Target, Glutaredoxin-1: MFVVIFGRPGCPYCVRAVELSEKLTEQRDGFKFKYVDIHAEGISKADLEKTVGKPVETVPQIFVDEVHVGGYTEFEQYVRSNNLLG

Starting nanobody, numbered sequentially along its chain: AVQLQASGGGFVQPGGSLRLSCAASGFTNKNYLIGWFRQAPGKEREFVSAIYILVDETYYADSVKGRFTISRDNSKNTVYLQMNSLRAEDTATYYCAAVDFSSGPSSDPKNYDYWGQGTQVTVSS

Predicted starting complex, target first:
């Protein structure tokens, strides 16, 4: 399972998404994630919308195995619904 | 305008090797996916391999795992497909394709917005 988190500095939900992903890495063999700082990579709102395939108002924007799941709330629900920590 | 140029095709005997190149230009950001597809006469276009450039995550069709390796040049917008242990069934026109980091399987050609011209690979008579 591979998670990509698009985020920016000063984003509390981005920090929480990374923390949840770090927990998953510790507890699940074969789990990995990458955090992408959109400012450091020069990714604009428009670029992120192209990546997501729809309008984007917030960060983080999170993909699980190439599927956009949304922001932190949707990611947490994905983890819970799929019993990834239990 | 994104442009893709596939090259490196040719004739090779079974068991041989070829390296394909996909030169990419015109991308306005760094978050894109490059995929290789192939099409033999009378068949549908088939997924071969893909790489997400920004995160360096790679994918392979089961039929090529262990034989083909996708990679990129860190200093150039070029993706390579190293094809080893080639078989007659690998004979096809090979295409590279691209999209921004999409929410969909890298194996689905419908998820790719830009397509290059193909390069022919022929594995022995």
């Amino acid at each position: 399972m591979f998670v990509v988190i698009f985020g920016r500095p000063g984003c509390p939900y981005c920090v929480r998404a990374v923390e949840l992903s770090e927990k998953l890495t510790e507890q699940r063999d074969g789990f990995k994630f990458k955090y992408v700082d959109i400012h450091a990579e020069g990714i604009s709102k428009a670029d992120l919308e192209k990546t997501v395939g729809k309008p984007v108002e917030t960060v983080p924007q999170i993909f699980v195995d190439e599927v956009h799941v949304g922001g932190y709330t949707e990611f947490e629900q994905y983890v819970r619904s799929n019993n990834l920590l239990g | 305008a994104v442009q893709l140029q596939a090259s490196g095709g040719g004739f090779v005997q079974p068991g041989g090797s070829l390296r394909l190149s996909c030169a990419a230009s015109g991308f306005t950001n760094k978050n894109y996916l490059i995929g290789w597809f192939r099409q033999a006469p009378g068949k549908e276009r088939e997924f071969v391999s893909a790489i997400y450039i920004l995160v360096d995550e790679t994918y392979y069709a089961d039929s090529v795992k262990g034989r083909f390796t996708i990679s990129r040049d860190n200093s150039k917008n070029t993706v390579y497909l190293q094809m080893n242990s080639l078989r007659a069934e690998d004979t096809a026109t090979y295409y590279c394709a691209a999209v921004d980091f999409s929410s969909g399987p890298s194996s689905d050609p419908k998820n790719y917005d830009y397509w290059g011209q193909g390069t022919q690979v022929t594995v022995s008579s």

None of these binders was made or tested, so every structure and binding effect described is a prediction.

The first variant combines V55E and P105Y, and its predicted affinity is much lower than that of the starting design. Val55, in the binder's CDR2 loop, rests against the target's Phe2, Val4 and Lys34, while Pro105 in CDR3 only grazes target Glu66. The variant cannot be placed reliably, but pushing a charged glutamate into a largely hydrophobic patch is a likely cost. The starting design remains the current lead.

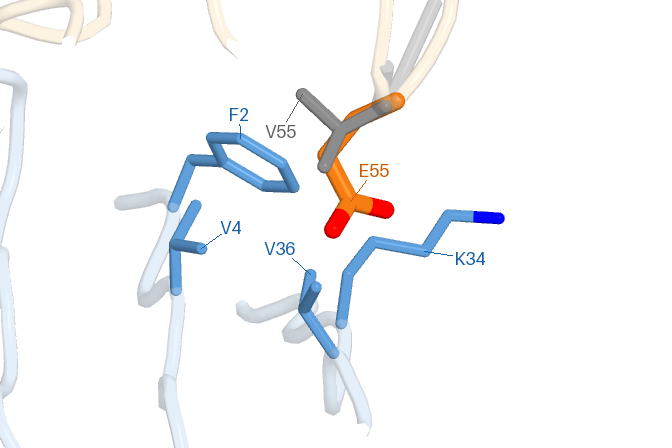
V55E overlaid on the earlier pose, with the old side chain gray, the new one orange, and target Phe2, Val4, Lys34 and Val36 blue. Dashes in these pictures mark polar contacts in a single prediction; the text goes by what most predictions agree on, which may be fewer bonds.

Y59H with S103D is expected to reduce affinity. Binder Tyr59 lies against target Glu66, and Ser103 brushes the target's Thr51, Val52 and Glu66. No dependable pose emerges, though the new aspartate may be repelled by that glutamate.

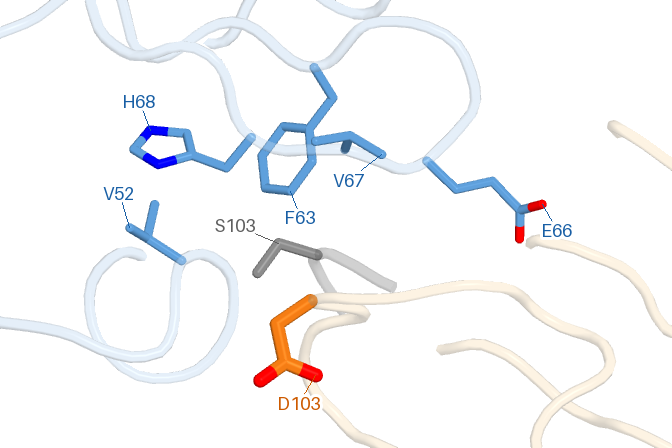
S103D on the earlier pose, with target Val52, Glu66 and His68.

With D100F and S106A, the modelled interface deteriorates sharply. Binder Asp100 scarcely reaches target Lys50, whereas Ser106 hydrogen-bonds to target Glu66 through both backbone and side chain. Alanine lacks the hydroxyl for the side-chain bond, a plausible reason for the loss, although the new contacts are uncertain.

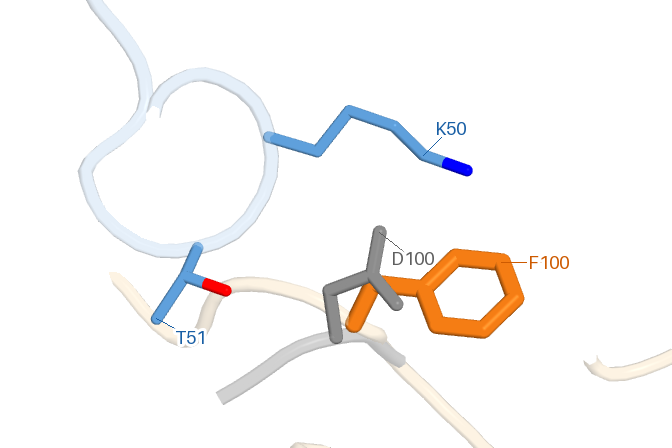
D100F on the earlier pose, beside target Lys50 and Thr51.

Predicted affinity is also much lower for G104A with S106D, which has no reliable pose. Binder Gly104 lightly touches target Glu66, the hydrogen-bond partner of Ser106. Aspartate replaces a hydrogen-bond donor with a like charge, and alanine may restrict a loop shape that glycine allows.

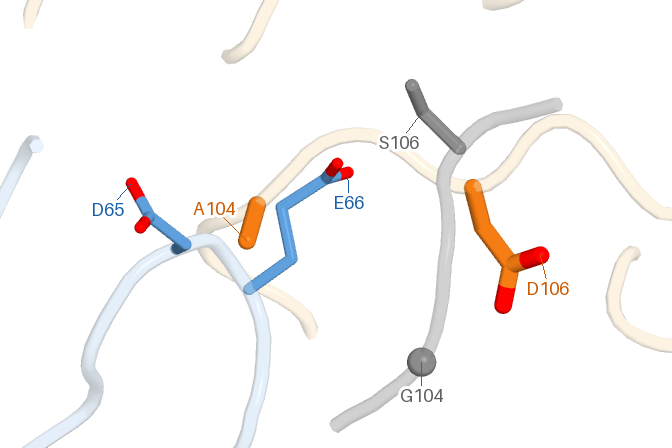
G104A and S106D on the earlier pose, near target Asp65 and Glu66.

L54P plus D100L is expected to reduce affinity greatly. Binder Leu54 nestles against target Val36 and Glu41, while Asp100 is peripheral. The variant's placement is unresolved, but proline offers less reach and constrains the backbone, so it could both remove packing and distort CDR2.

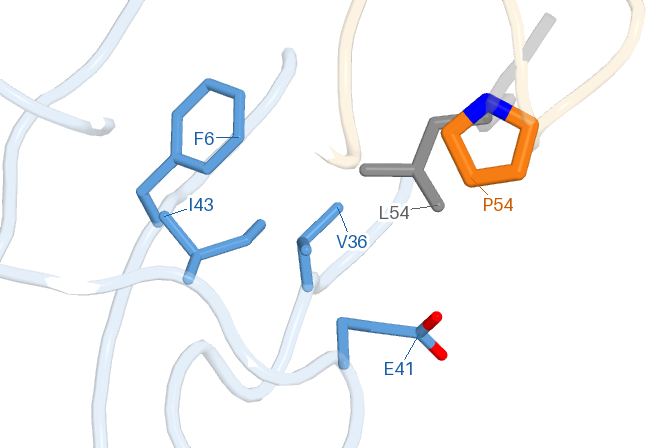
L54P on the earlier pose, with target Phe6, Val36, Glu41 and Ile43.

Pairing Y52I with E57R gives far lower predicted affinity. Binder Tyr52 packs against and hydrogen-bonds to target Glu66, while Glu57 lies on target Phe2 and forms a salt bridge with target Lys32. There is no trustworthy new pose, but isoleucine cannot make tyrosine's hydrogen bond, and arginine would face the lysine with a like charge.

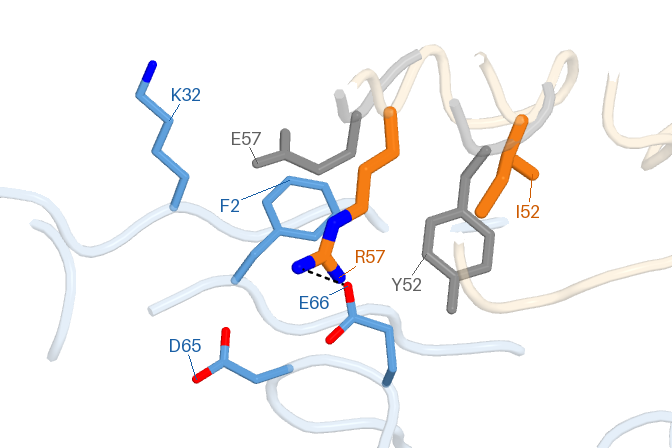
E57R and Y52I, with target Phe2, Lys32 and Glu66.

The modelled interface deteriorates severely with E57D and S102G, leaving the binder's position uncertain. Aspartate keeps the charge of binder Glu57 but may be too short to reach target Lys32 and Phe2. Binder Ser102 only skims target Thr51, although glycine there could loosen CDR3.

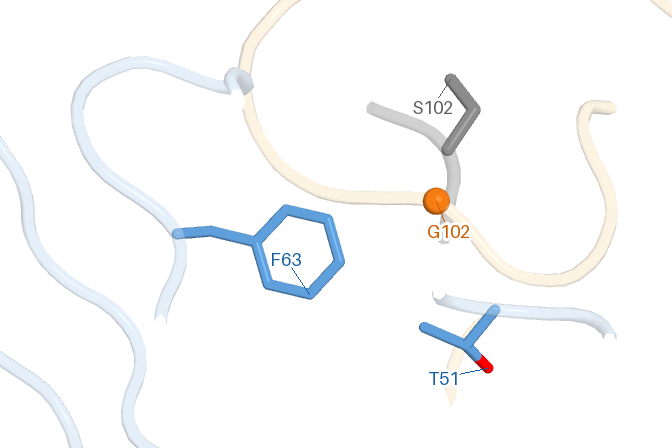
S102G on the earlier pose, near target Thr51 and Phe63.

For L54Y with F101S, predicted affinity is much lower. Both original side chains provide packing, Leu54 on target Val36 and Glu41, and Phe101 on target Thr51. Without a credible pose, one can only infer that tyrosine crowds the first site or serine leaves the second underfilled.

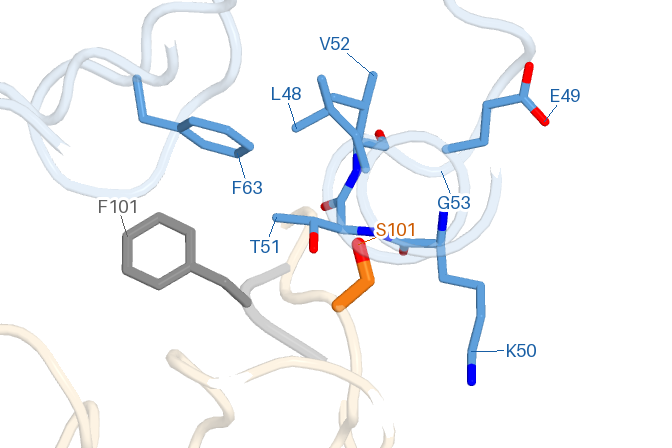
F101S on the earlier pose, with target Lys50, Thr51 and Phe63.

K30R with F101Y is expected to enhance affinity, and this variant becomes the current lead. In the binder's CDR1, Lys30 hardly met target Glu41, whereas Arg30 hydrogen-bonds to its backbone. Binder Phe101 rested on target Thr51, while Tyr101 packs against target Asp47 and Lys50 and hydrogen-bonds to that aspartate. The pose shifts, and binder Leu54 loses contact with target Val36. The new hydrogen bonds may outweigh that loss, but neither mutation can be credited alone.

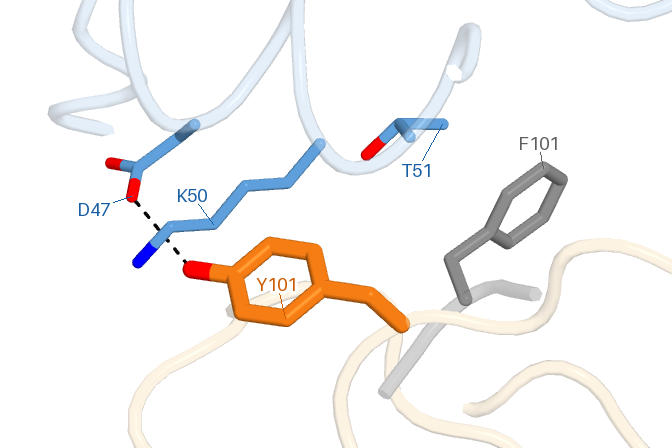
F101Y, with the old binder overlaid on the new pose beside target Asp47, Lys50 and Thr51.

Adding Y59H and P105R gives much higher predicted affinity, and both are carried forward. Local contacts do not explain this: binder His59 lies against target Glu66 as tyrosine did, and Arg105 merely grazes it as proline did. The pose shifts again, however. Binder Asn29 gains a hydrogen bond to target Asp47, and Asn31 settles against target Phe6 and Ile43. Binder Arg30 loses its bond to the target backbone, and Tyr101 leaves target Asp47. Since Y59H also appeared in a loss alongside S103D, the accompanying residues seem to matter.

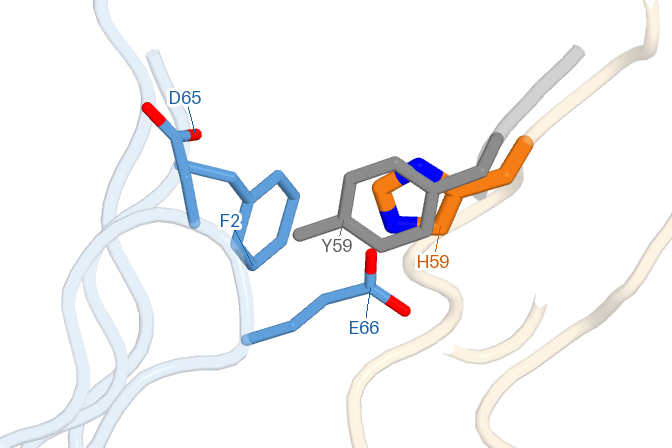
Y59H, with target Phe2, Asp65 and Glu66.

With S103Y and S106K, the modelled interface deteriorates greatly. Binder Ser103 had hydrogen-bonded to the backbone of target His68, and Ser106 to target Glu66. Now Tyr103 packs against target Val4, Phe63 and Glu66, and Lys106 forms a salt bridge with that glutamate. These look attractive, but the serines' bonds disappear, and binder Glu57 sits near the like charge of target Glu66. Binder Asn29, Asn31 and Tyr101 also lose their respective contacts with target Asp47, Phe6 and Thr51, suggesting that the larger side chains disturb the wider fit.

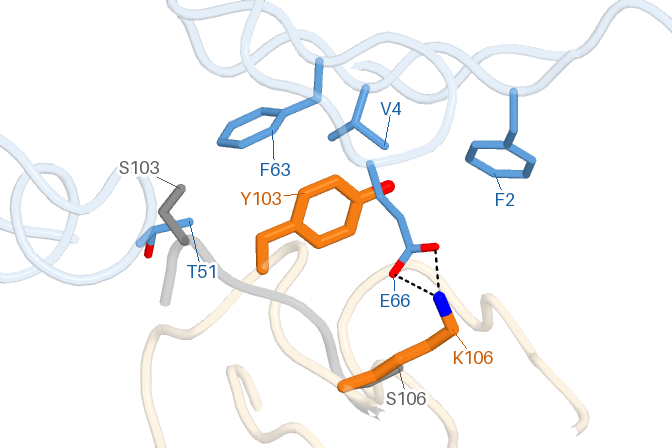
S103Y and S106K, with the old binder on the new pose near target Val4, Phe63 and Glu66.

Y52R and L54I together are expected to reduce affinity sharply. Arginine might seem a good partner for target Glu66, but it gives up the ring and hydroxyl that binder Tyr52 uses there. Isoleucine branches closer to the backbone than leucine and may fit target Val36 and Glu41 less well. No reliable pose is available to check either idea.

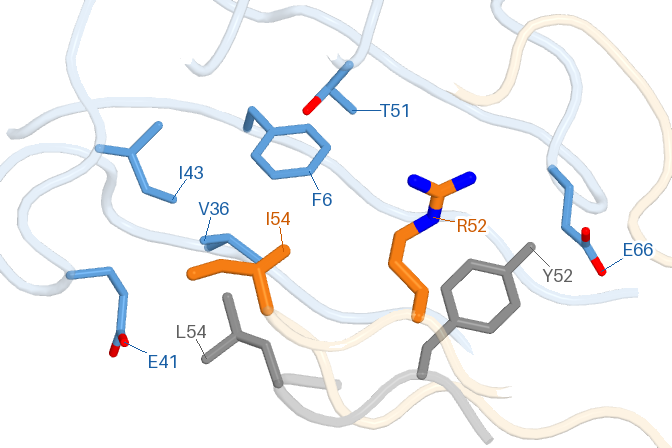
L54I and Y52R, with target Val36, Glu41 and Glu66.

Predicted affinity is far lower with R30K and S103T. Binder Lys30 keeps the salt bridge to target Glu41 that Arg30 makes in the current lead. Binder Thr103, however, packs against target Thr51 instead of bonding to the backbone of target His68. Although binder Tyr101 gains packing on target Lys50, CDR1 loses contacts with target Asp47, Phe6 and Ile43. Even conservative mutations can apparently unsettle an interface.

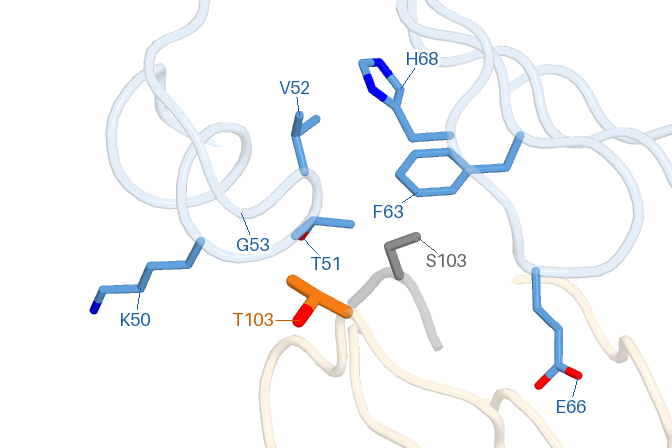
S103T, with target Thr51, Glu66 and His68.

H59Y combined with D100E makes the modelled interface deteriorate markedly. In the current lead, His59 rests on target Glu66, and Asp100 has come to pack against target Lys50 and form a salt bridge with it. Neither replacement holds a stable contact. The pose shifts, taking binder Asn29 away from target Asp47, and binder Asn31 and Tyr101 off target Phe6. This fits a role for histidine in supporting the current lead's pose, without proving one.

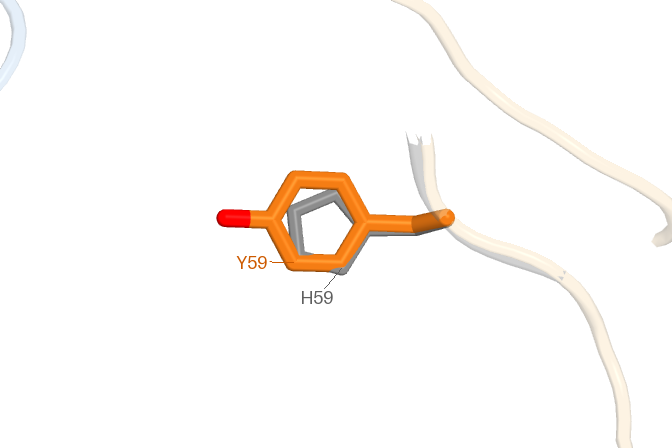
H59Y, with the old binder on the new pose and no target residue near enough to draw.

The variant carrying N29L and Y52D has much lower predicted affinity and cannot be positioned with confidence. Leucine cannot reproduce the hydrogen bond from binder Asn29 to target Asp47. Aspartate removes the ring of binder Tyr52 and probably repels its partner, target Glu66.

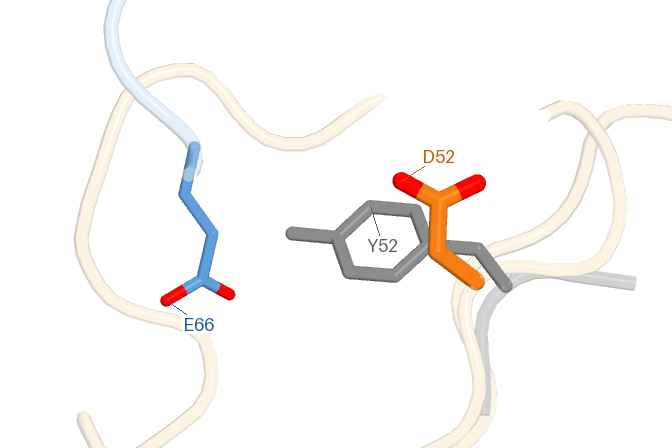
Y52D on the earlier pose, beside target Glu66.

A large reduction in affinity is likewise expected from Y52N with L54D. The new contacts are uncertain, but asparagine is probably too short to replace tyrosine against target Glu66. Aspartate would exchange leucine's hydrophobic packing on target Val36 for a negative charge beside target Glu41.

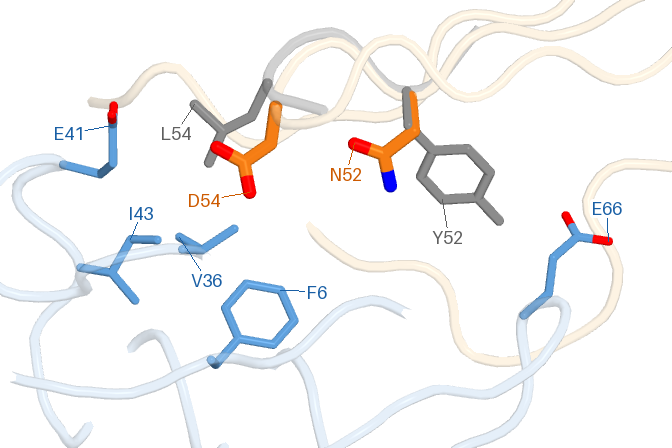
L54D and Y52N on the earlier pose, with target Val36, Glu41 and Glu66.

With D100W and Y101F, the modelled interface improves, making this the current lead. Binder Trp100 has no lasting target contact, so the salt bridge to target Lys50 is gone. Binder Phe101 retains tyrosine's packing on target Phe6, Thr51 and Phe63 and its backbone hydrogen bond to that threonine, and it also reaches target Val4. In this pose the ring occupies a hydrophobic patch, where dropping the hydroxyl plausibly helps. The contacts reveal no benefit from tryptophan, though the two effects cannot be separated.

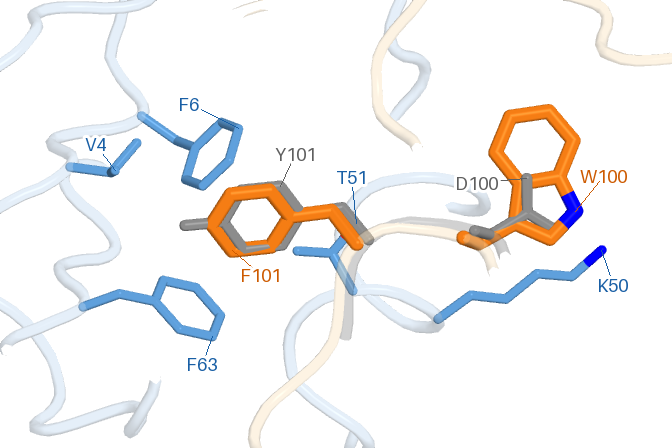
Y101F and D100W, with target Val4, Phe6, Lys50, Thr51 and Phe63.

Y52W with S103R gives much lower predicted affinity. Binder Trp52 lies on target Val4 and Phe6 rather than target Glu66, and Arg103 trades serine's bond to target His68 for a backbone-to-backbone bond with target Thr51. Binder Leu54 gains contact with target Phe6, and His59 bonds to target Glu66. However, binder Gly104 loses its backbone bond to that glutamate, and Phe101 loses target Val4 and Phe6. Tryptophan may be competing for a patch that phenylalanine already fills well.

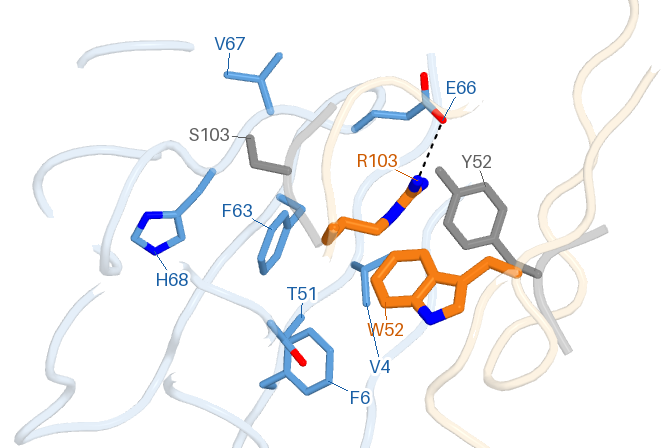
S103R and Y52W, with target Val4, Phe6, Thr51, Glu66 and His68.

The best design overall carries K30R, Y59H, D100W and P105R, with Phe101 restored. Its predicted affinity is much higher than the starting design's, and its interface is modelled with confidence.

Its sequence is: AVQLQASGGGFVQPGGSLRLSCAASGFTNRNYLIGWFRQAPGKEREFVSAIYILVDETHYADSVKGRFTISRDNSKNTVYLQMNSLRAEDTATYYCAAVWFSSGRSSDPKNYDYWGQGTQVTVSS

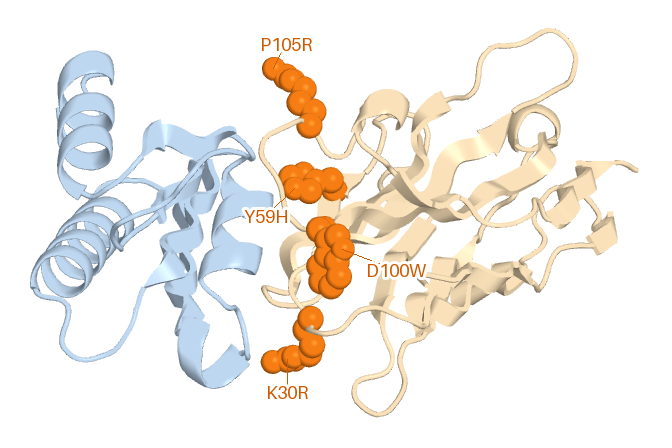
The final complex, with the target pale blue, the binder pale orange, and side chains that differ from the start as orange spheres.

The predictions favor a binder that covers the hydrophobic face of the target's strands with well-fitted nonpolar side chains. Binder Phe101 lies on target Val4, Phe6 and Phe63, Val55 on target Phe2 and Val4, and Leu54 on target Val36. Binder Asn31 adds packing on target Phe6 and Ile43 and a hydrogen bond to target Thr51.

Around that core, they favor precise polar contacts. Target Glu66 is held by the binder's Tyr52, Ser106 and Gly104 backbone, while the small Ser103 bonds to the backbone of target His68. Binder Arg30 and Glu57 supply opposite charges for target Glu41 and Lys32, respectively. Binder His59 and Arg105 are favored as a pair, and Trp100 alongside Phe101, with their individual contributions unresolved.

Because mutations always came in pairs, the cautions are inferences. The predictions argue against charge at binder positions 54 and 55, replacing Tyr52, shortening or reversing the charge of Glu57, enlarging Ser103 or Ser106, and bringing acidic side chains close to target Glu66.